Student: The target is a thioesterase from Actinomycetes. Where does the nanobody sit on it?

Tutor: On several strands and their neighboring loops, a surface mixing hydrophobic side chains with arginines. All structures and binding effects here are computed rather than measured, and may be mistaken.

Student: The target sequence is: MRLDEVDVGPIPADHIDGNGHLSVRFIVEIAAHGAHEVLVACGLTDARRASTHQGVFTAEHHLVYLSEMRVDSDLGVYVRILDRSSRAVILLAFVVDRTRRRVTTVLRTVVVSVDLTTRRARPFAPEVAREIDRVMRRHESLSWSPPFPRWGRLSGSRRRRWRRRIAGGLL

The starting binder, numbered sequentially rather than by an antibody scheme, is: QVQLQESGGGLVQPGGSLRLSCAASGSIDDLIILGWYRQAPGKQREPVAISISEGYNDYAEPVKGRFTISRDNAQNKVYLQMNSLKPEDTAVYYCWLFNILEGVESWGQGTQVTVSS

Predicted starting complex, target first:
């Protein structure tokens, strides 16, 4: 399987809304958790954060809800790394109901590498950047691109804007 | 691996219409992302239309309002209805699919569309 797969754990009962459906906030949590776990596998671990102060900041989410997410379903998150700069990475996550064979949610997320001591953007550690590139190359070994160009690449104006939002003067 | 075969290309006058069809050798369901790409002479292959799930379609800006992607999962087919064709729509059109669970993509062989008076 060429996308990175993240299993969804048991869903707490308090995540169900008054209609008997999984509430939207927990749908966001499931999708974002899947993207996060791929970055953990690339070395952005709690241990690295504690020892080097390298953390992350989510700069952008774009979500599309395609169908309801049911607690009685076997859910999985399938993740592709789309692009990176020295200090940011863009990921695409599909939340899949394997039982009903449906895509429930698509998340595009932009995550920035941050120095937690200075609270400024910083380059990914070289070993983390290497792992991100290895995963991205595996995803690109298929000859396809992201669904559409607006989803797939960091733009200069977007890079400039979220750099400012994090700490100003970031690169 | 799913095999894809396009049909329905040809020569058409500006302002005309064509309907492209793509037959898949395997099952299509909502875990299959479907699309159409095109490649004009001397240019890179570019996306035209995509269908992520039933009812969620998106289009490249130059074709919005003129082209419509549709899918028939029961017959393992995807279509591209192309209306108000222009000379700049001249290209080889490729059917594409991606299986999310298997992480596998497939490309058709392409069908030529030529818009010329």
């Amino acid at each position: 399987m060429r996308l990175d797969e993240v299993d969804v754990g048991p869903i707490p009962a308090d995540h169900i809304d008054g209609n008997g459906h999984l509430s939207v906030r927990f749908i966001v949590e499931i999708a974002a958790h899947g993207a996060h776990e791929v970055l953990v596998a690339c070395g952005l671990t709690d241990a690295r954060r504690a020892s080097t102060h390298q953390g992350v900041f989510t700069a952008e989410h774009h979500l599309v809800y395609l169908s309801e997410m049911r607690v009685d379903s076997d859910l999985g998150v399938y993740v592709r790394i789309l692009d990176r700069s020295s200090r940011a990475v863009i990921l695409l996550a599909f939340v899949v109901d394997r039982t009903r064979r449906r895509v429930t949610t698509v998340l595009r997320t932009v995550v920035v590498s941050v120095d937690l001591t200075t609270r400024r953007a910083r380059p990914f550690a070289p070993e983390v950047a290497r792992e991100i590139d290895r995963v991205m190359r595996r995803h690109e070994s298929l000859s396809w691109s992201p669904p559409f160009p607006r989803w797939g690449r960091l733009s200069g104006s977007r890079r400039r804007r979220w750099r400012r939002r994090i700490a100003g003067g970031l690169l | 691996q799913v095999q894809l075969q396009e049909s329905g290309g040809g020569l058409v006058q500006p302002g005309g219409s064509l309907r492209l069809s793509c037959a898949a050798s395997g099952s299509i369901d909502d875990l299959i992302i479907l699309g159409w790409y095109r490649q004009a002479p001397g240019k890179q292959r570019e996306p035209v239309a995509i269908s992520i799930s039933e009812g969620y379609n998106d289009y490249a800006e130059p074709v919005k309002g003129r082209f419509t992607i549709s899918r028939d999962n029961a017959q393992n087919k995807v279509y591209l209805q192309m209306n108000s064709l222009k000379p700049e729509d001249t290209a080889v059109y490729y059917c594409w699919l991606f299986n999310i669970l298997e992480g596998v993509e497939s490309w058709g062989q392409g069908t030529q569309v030529t818009v010329s008076s």

Binder L31 touches target V96, R101 and R102, while binder F98 touches target L3, L142 and W144. Do L to I at position 31 and F to Y at position 98 weaken binding?

Tutor: No, predicted binding is stronger, and both changes are kept. I31 forms a backbone hydrogen bond with target R101, and Y98 bonds to target M1's backbone, presumably through its added hydroxyl. Either change could be responsible.

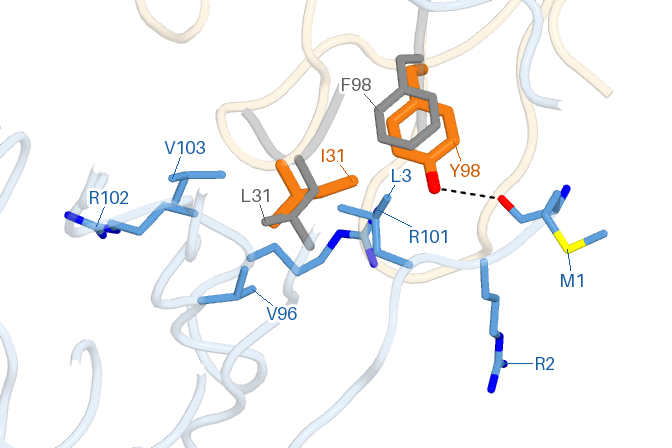
L to I at position 31 and F to Y at position 98, old side chains gray and new orange, with target residues including M1 and R101 blue. The close-ups each come from a single predicted structure, whose polar contacts are dashed; the text follows the consensus of the predictions, so the two can differ.

Student: Binder I31 and G103 make backbone bonds with target R101 and M1, respectively. Do I to P at position 31 and G to N at position 103 improve on the best design so far?

Tutor: No, predicted binding declines. N103 reaches target R2 and L3, but both original bonds disappear. Proline lacks a backbone NH and restricts the loop, which may contribute.

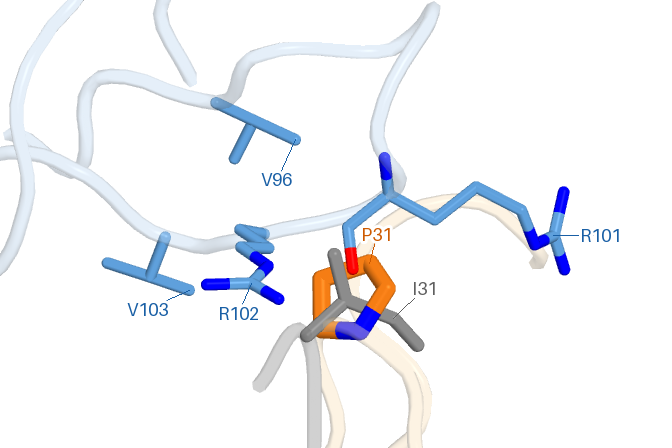
I to P at position 31, with target V96, R101 and R102.

Student: Binder Y98 bonds to target M1, and binder E105 to target S143. Do Y to H at position 98 and E to K at position 105 help?

Tutor: No, predicted binding is far worse, and the binder cannot be placed reliably. Shrinking the ring and reversing the charge might disrupt both attachments.

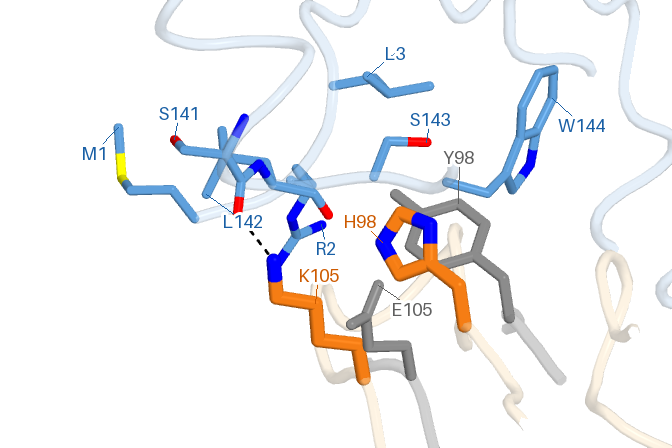
Y to H at position 98 and E to K at position 105, with target M1, L142 and S143.

Student: Binder D58 touches target F148, pairs with R150's charge and bonds to W151. Does D to H at position 58 weaken binding?

Tutor: No, modelled binding is about unchanged, so D58 stays. Histidine lies against target P147 and F148, perhaps offsetting the lost polar contacts.

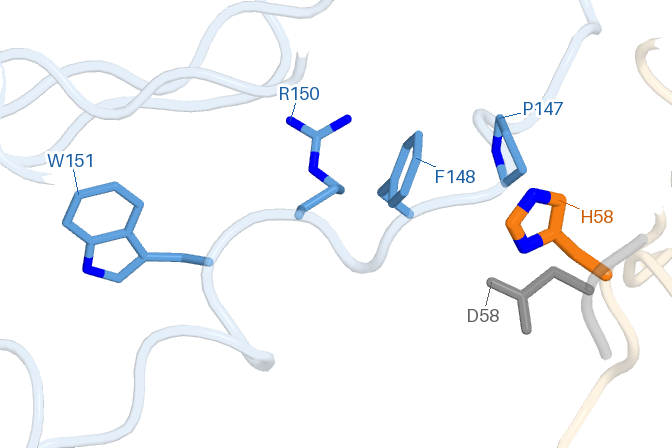
D to H at position 58, with target P147, F148, R150 and W151.

Student: Binder D30 contacts target R102 and V103, and binder I52 touches target V103 and V106. Are D to L at position 30 and I to F at position 52 an improvement?

Tutor: No, computed binding declines. L30 keeps the same contacts, while F52 meets target F94, P147 and W151. Losing an acid near arginines or adding bulk could be the cost.

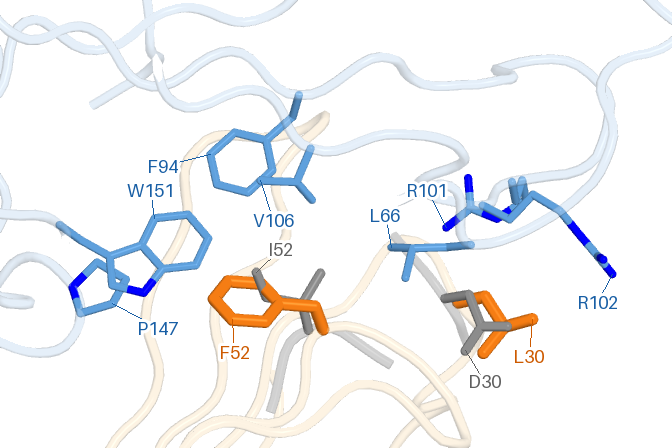
D to L at position 30 and I to F at position 52, with target F94, R102 and W151.

Student: Back to binder I31 and G103, bonded to target R101 and M1. Do I to M at position 31 and G to T at position 103 give better binding?

Tutor: No, it is predicted to be far worse. Both still bond to those partners, but binder Y98 loses its bond to target M1, and binder I100 leaves target L3 and V96. Both variants replacing G103 fare badly, so the CDR3 loop may need glycine's flexibility, though neither isolates it.

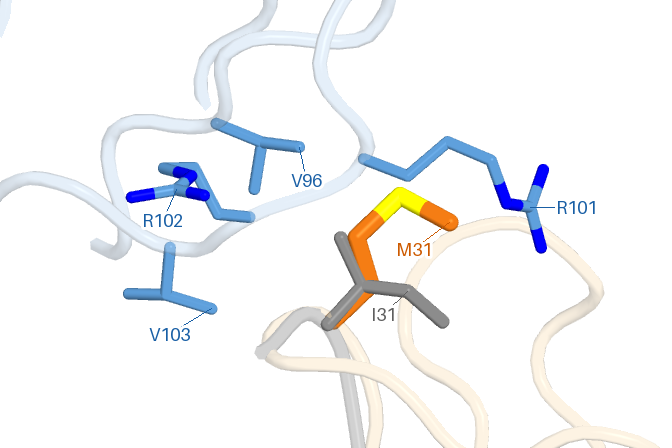
I to M at position 31, with target V96, R101 and R102.

Student: Does D to Y at position 58, replacing the acid beside target F148, R150 and W151, make a weaker binder?

Tutor: No, a stronger one in the prediction, and it is carried forward. The binder shifts, bringing its Y58 and framework P47 against target W144, while its Y37 bonds to target W144 and S141. Enclosing that large aromatic ring probably outweighs the lost salt bridge.

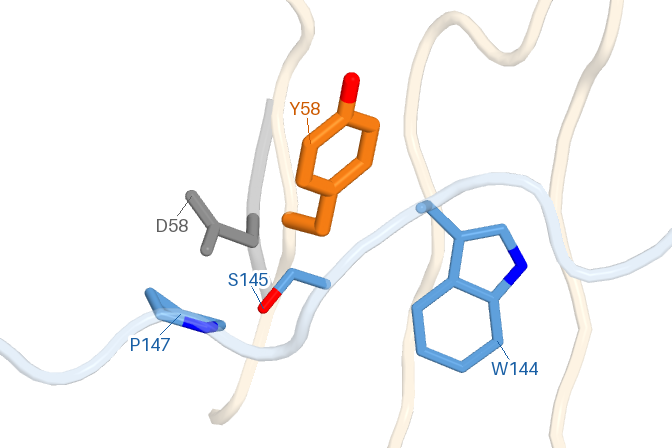
D to Y at position 58, with target W144, S145 and P147 and the old binder laid onto the new pose.

Student: Binder D30 touches target R102, and binder I31 touches target R101 and R102. Do D to Y at position 30 and I to L at position 31 improve binding?

Tutor: No, it is expected to decline. Y30 adds a backbone bond with target V103 and L31 reaches target V96, but the binder moves. Losing the bonds from its Y37 and the packing of its P47 around target W144 may explain the drop.

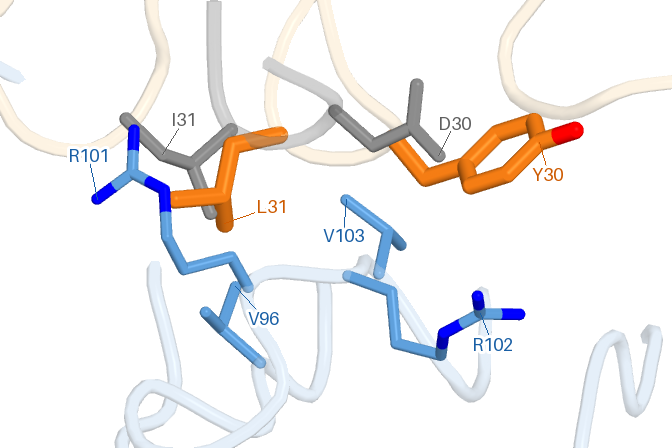
D to Y at position 30 and I to L at position 31, with target V96, R102 and V103.

Student: Binder D29 forms a salt bridge with target R101, and binder L101 contacts target R2, Y78 and R98. Do D to Q at position 29 and L to E at position 101 help?

Tutor: No, predicted binding stays about the same, and neither is kept. Q29 only grazes target R101, but binder E101 takes over the salt bridge, so one acid may substitute for the other.

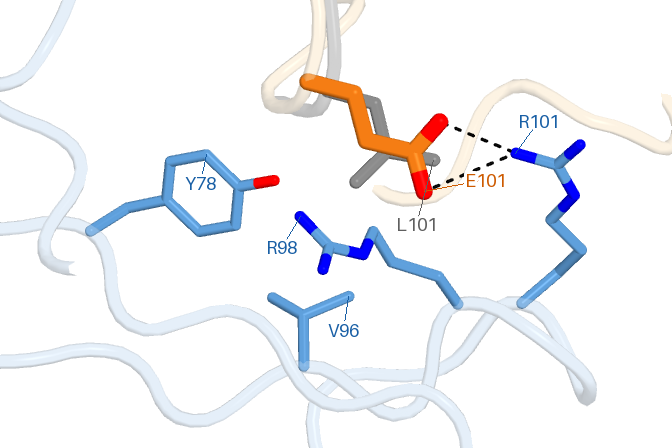
L to E at position 101, with target Y78, R98 and R101.

Student: Binder N57 and E102 merely brush target P147 and R2, respectively. Do N to L at position 57 and E to T at position 102 weaken binding?

Tutor: No, modelled binding strengthens, making this the best design so far. Both new residues remain peripheral, and binder W96 gains contact with target S141. The contacts don't really explain the gain.

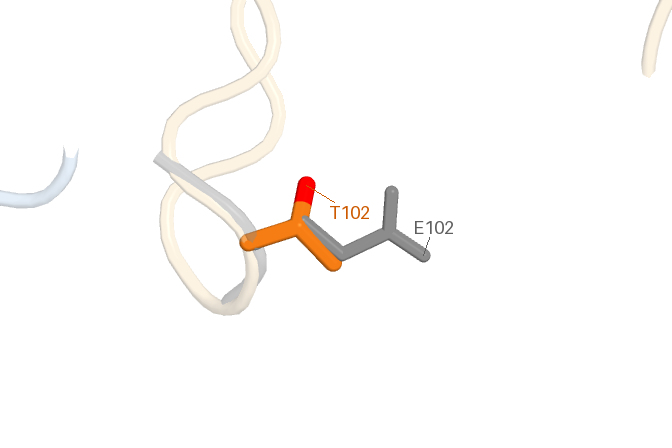
E to T at position 102, with the old binder laid onto the new pose and no target residue close enough to draw.

Student: Binder L57 hardly reaches target P147. Does L to Q at position 57 improve things?

Tutor: No, predicted binding declines. Q57 has no lasting target contact, the pose shifts, and binder Y37 loses its bonds to target S141 and W144. Leucine may support the binding orientation indirectly.

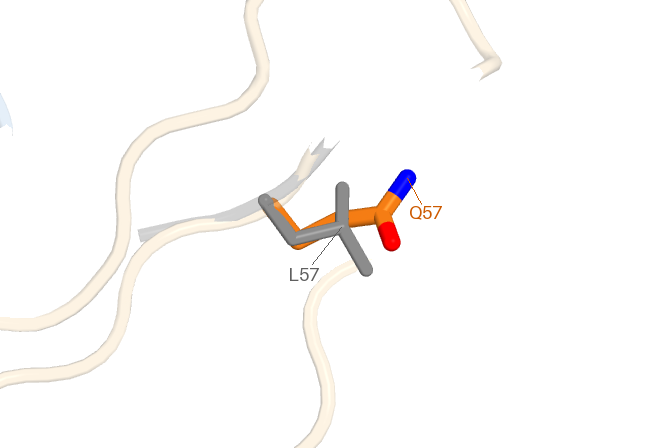
L to Q at position 57, with the old binder laid onto the new pose and no target residue close enough to draw.

Student: Binder L101 rests against target Y78 and R98. Does L to Y at position 101 give better binding?

Tutor: No, computed binding is worse. Y101 keeps target R98 and a backbone bond to R2 but loses Y78, suggesting that the bigger ring fits less well.

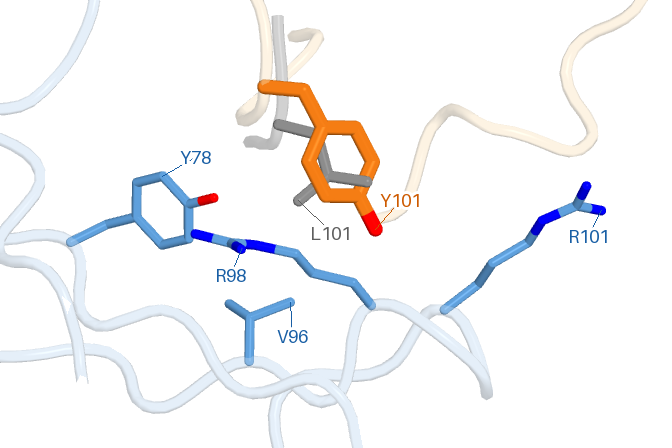
L to Y at position 101, with target Y78 and R98.

Student: Binder I100 nestles among target L3, Y78, F94 and V96, while binder T102 grazes target R2. Do I to L at position 100 and T to E at position 102 weaken binding?

Tutor: Yes, it is predicted to be weaker. L100 loses target V96, and E102 finds no stable partner. Isoleucine's branching may suit this hydrophobic patch better, though the restored glutamate could also matter.

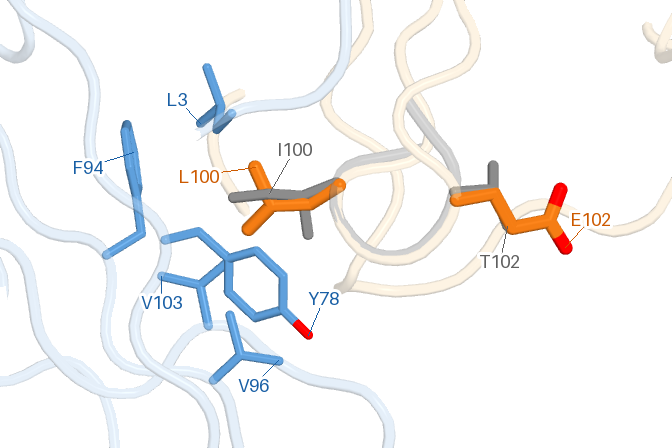
I to L at position 100 and T to E at position 102, with target L3, Y78, F94 and V96.

Student: Binder I32 has no consistent target contact. Does I to T at position 32, together with I to L at position 100 in that same patch, improve binding?

Tutor: No, modelled binding declines. T32 makes no stable contact either, and L100 retains only target F94. That again hints at poorer leucine packing without isolating it.

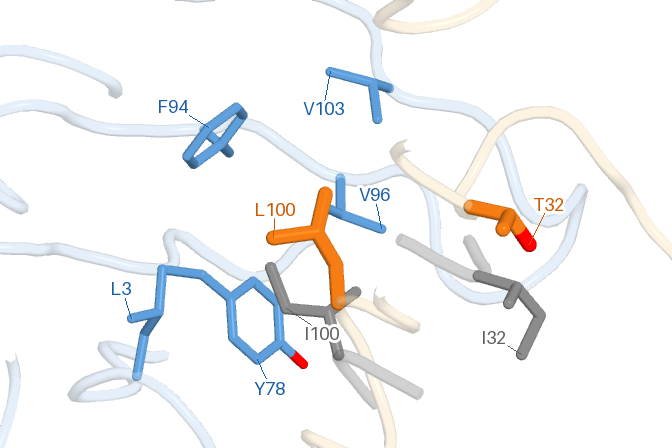
I to T at position 32 and I to L at position 100, with target L3, Y78, F94 and V96.

Student: Binder D29 and D30 meet target R101 and R102. Do D to R at position 29 and D to T at position 30 help?

Tutor: No, predicted binding is far worse. The salt bridge vanishes, R29 finds no steady partner, and T30 only skims target R101. Removing both acids and adding positive charge beside arginines probably turns attraction into repulsion.

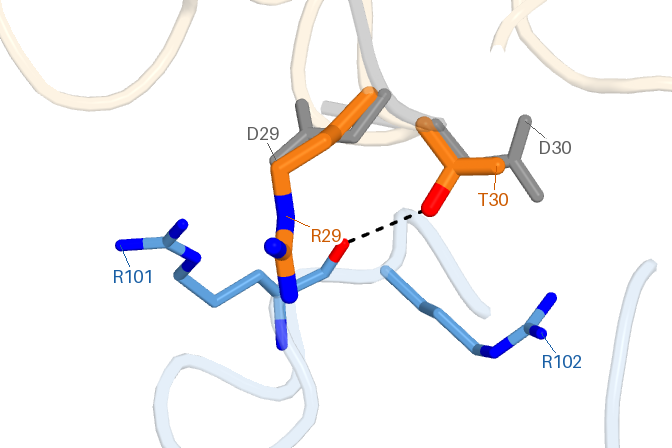
D to R at position 29 and D to T at position 30, with target R101 and R102.

Student: Binder D29 pairs with target R101, and binder I100 covers the patch around target F94. Do D to W at position 29 and I to T at position 100 weaken binding?

Tutor: Yes, greatly in the prediction, with no trustworthy placement of the binder. Losing the acid while putting a smaller, polar residue on a hydrophobic patch plausibly removes two anchors.

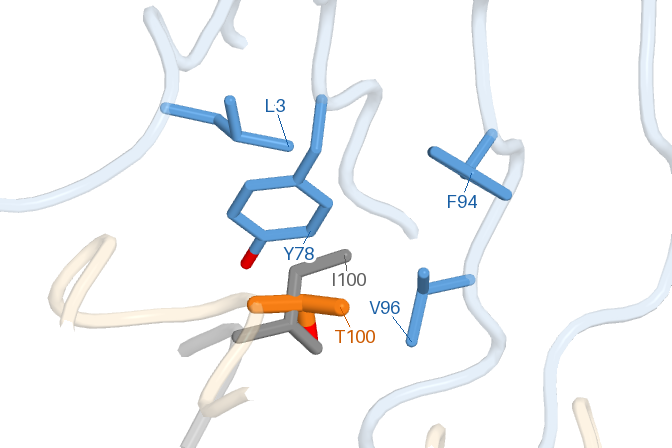
I to T at position 100, with target L3, Y78, F94 and V96.

Student: Which design is best overall?

Tutor: The one carrying I31, L57, Y58, Y98 and T102. It has a confidently modelled interface and is predicted to bind far better than the start. Its sequence is: QVQLQESGGGLVQPGGSLRLSCAASGSIDDIIILGWYRQAPGKQREPVAISISEGYLYYAEPVKGRFTISRDNAQNKVYLQMNSLKPEDTAVYYCWLYNILTGVESWGQGTQVTVSS

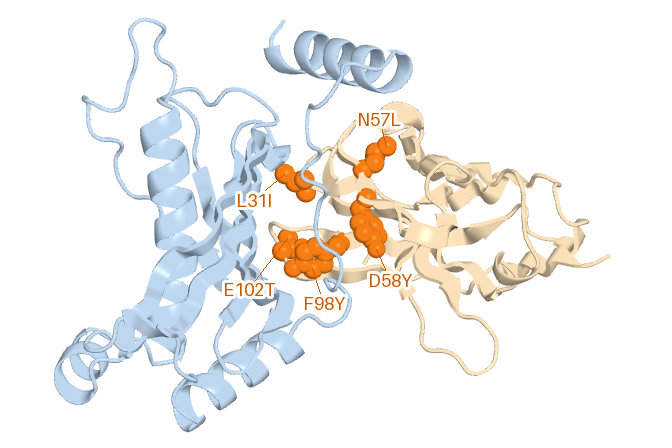
The final complex, target pale blue and binder pale orange, with side chains that differ from the start as orange spheres.

Student: What does this target want from a binder?

Tutor: The predictions favor hydrophobic cover in two places. Binder I100 fits target L3, Y78, F94 and V96, with binder L101 alongside. Target W144 is surrounded by binder Y58, W96, P47 and nearby isoleucines, and hydrogen-bonded by binder Y37, an arrangement that L57 may support.

They also favor an acid facing target R101, as binder D29 provides, a backbone bond there from binder I31, and bonds to target M1 from binder Y98 and G103. They disfavor positive charge near the target's arginines, proline at binder position 31, a polar or differently branched residue at 100, tyrosine at 101, lysine at 105 and replacing G103. Of those warnings, only the one at 101 rests on a single change; the rest are inferred from pairs.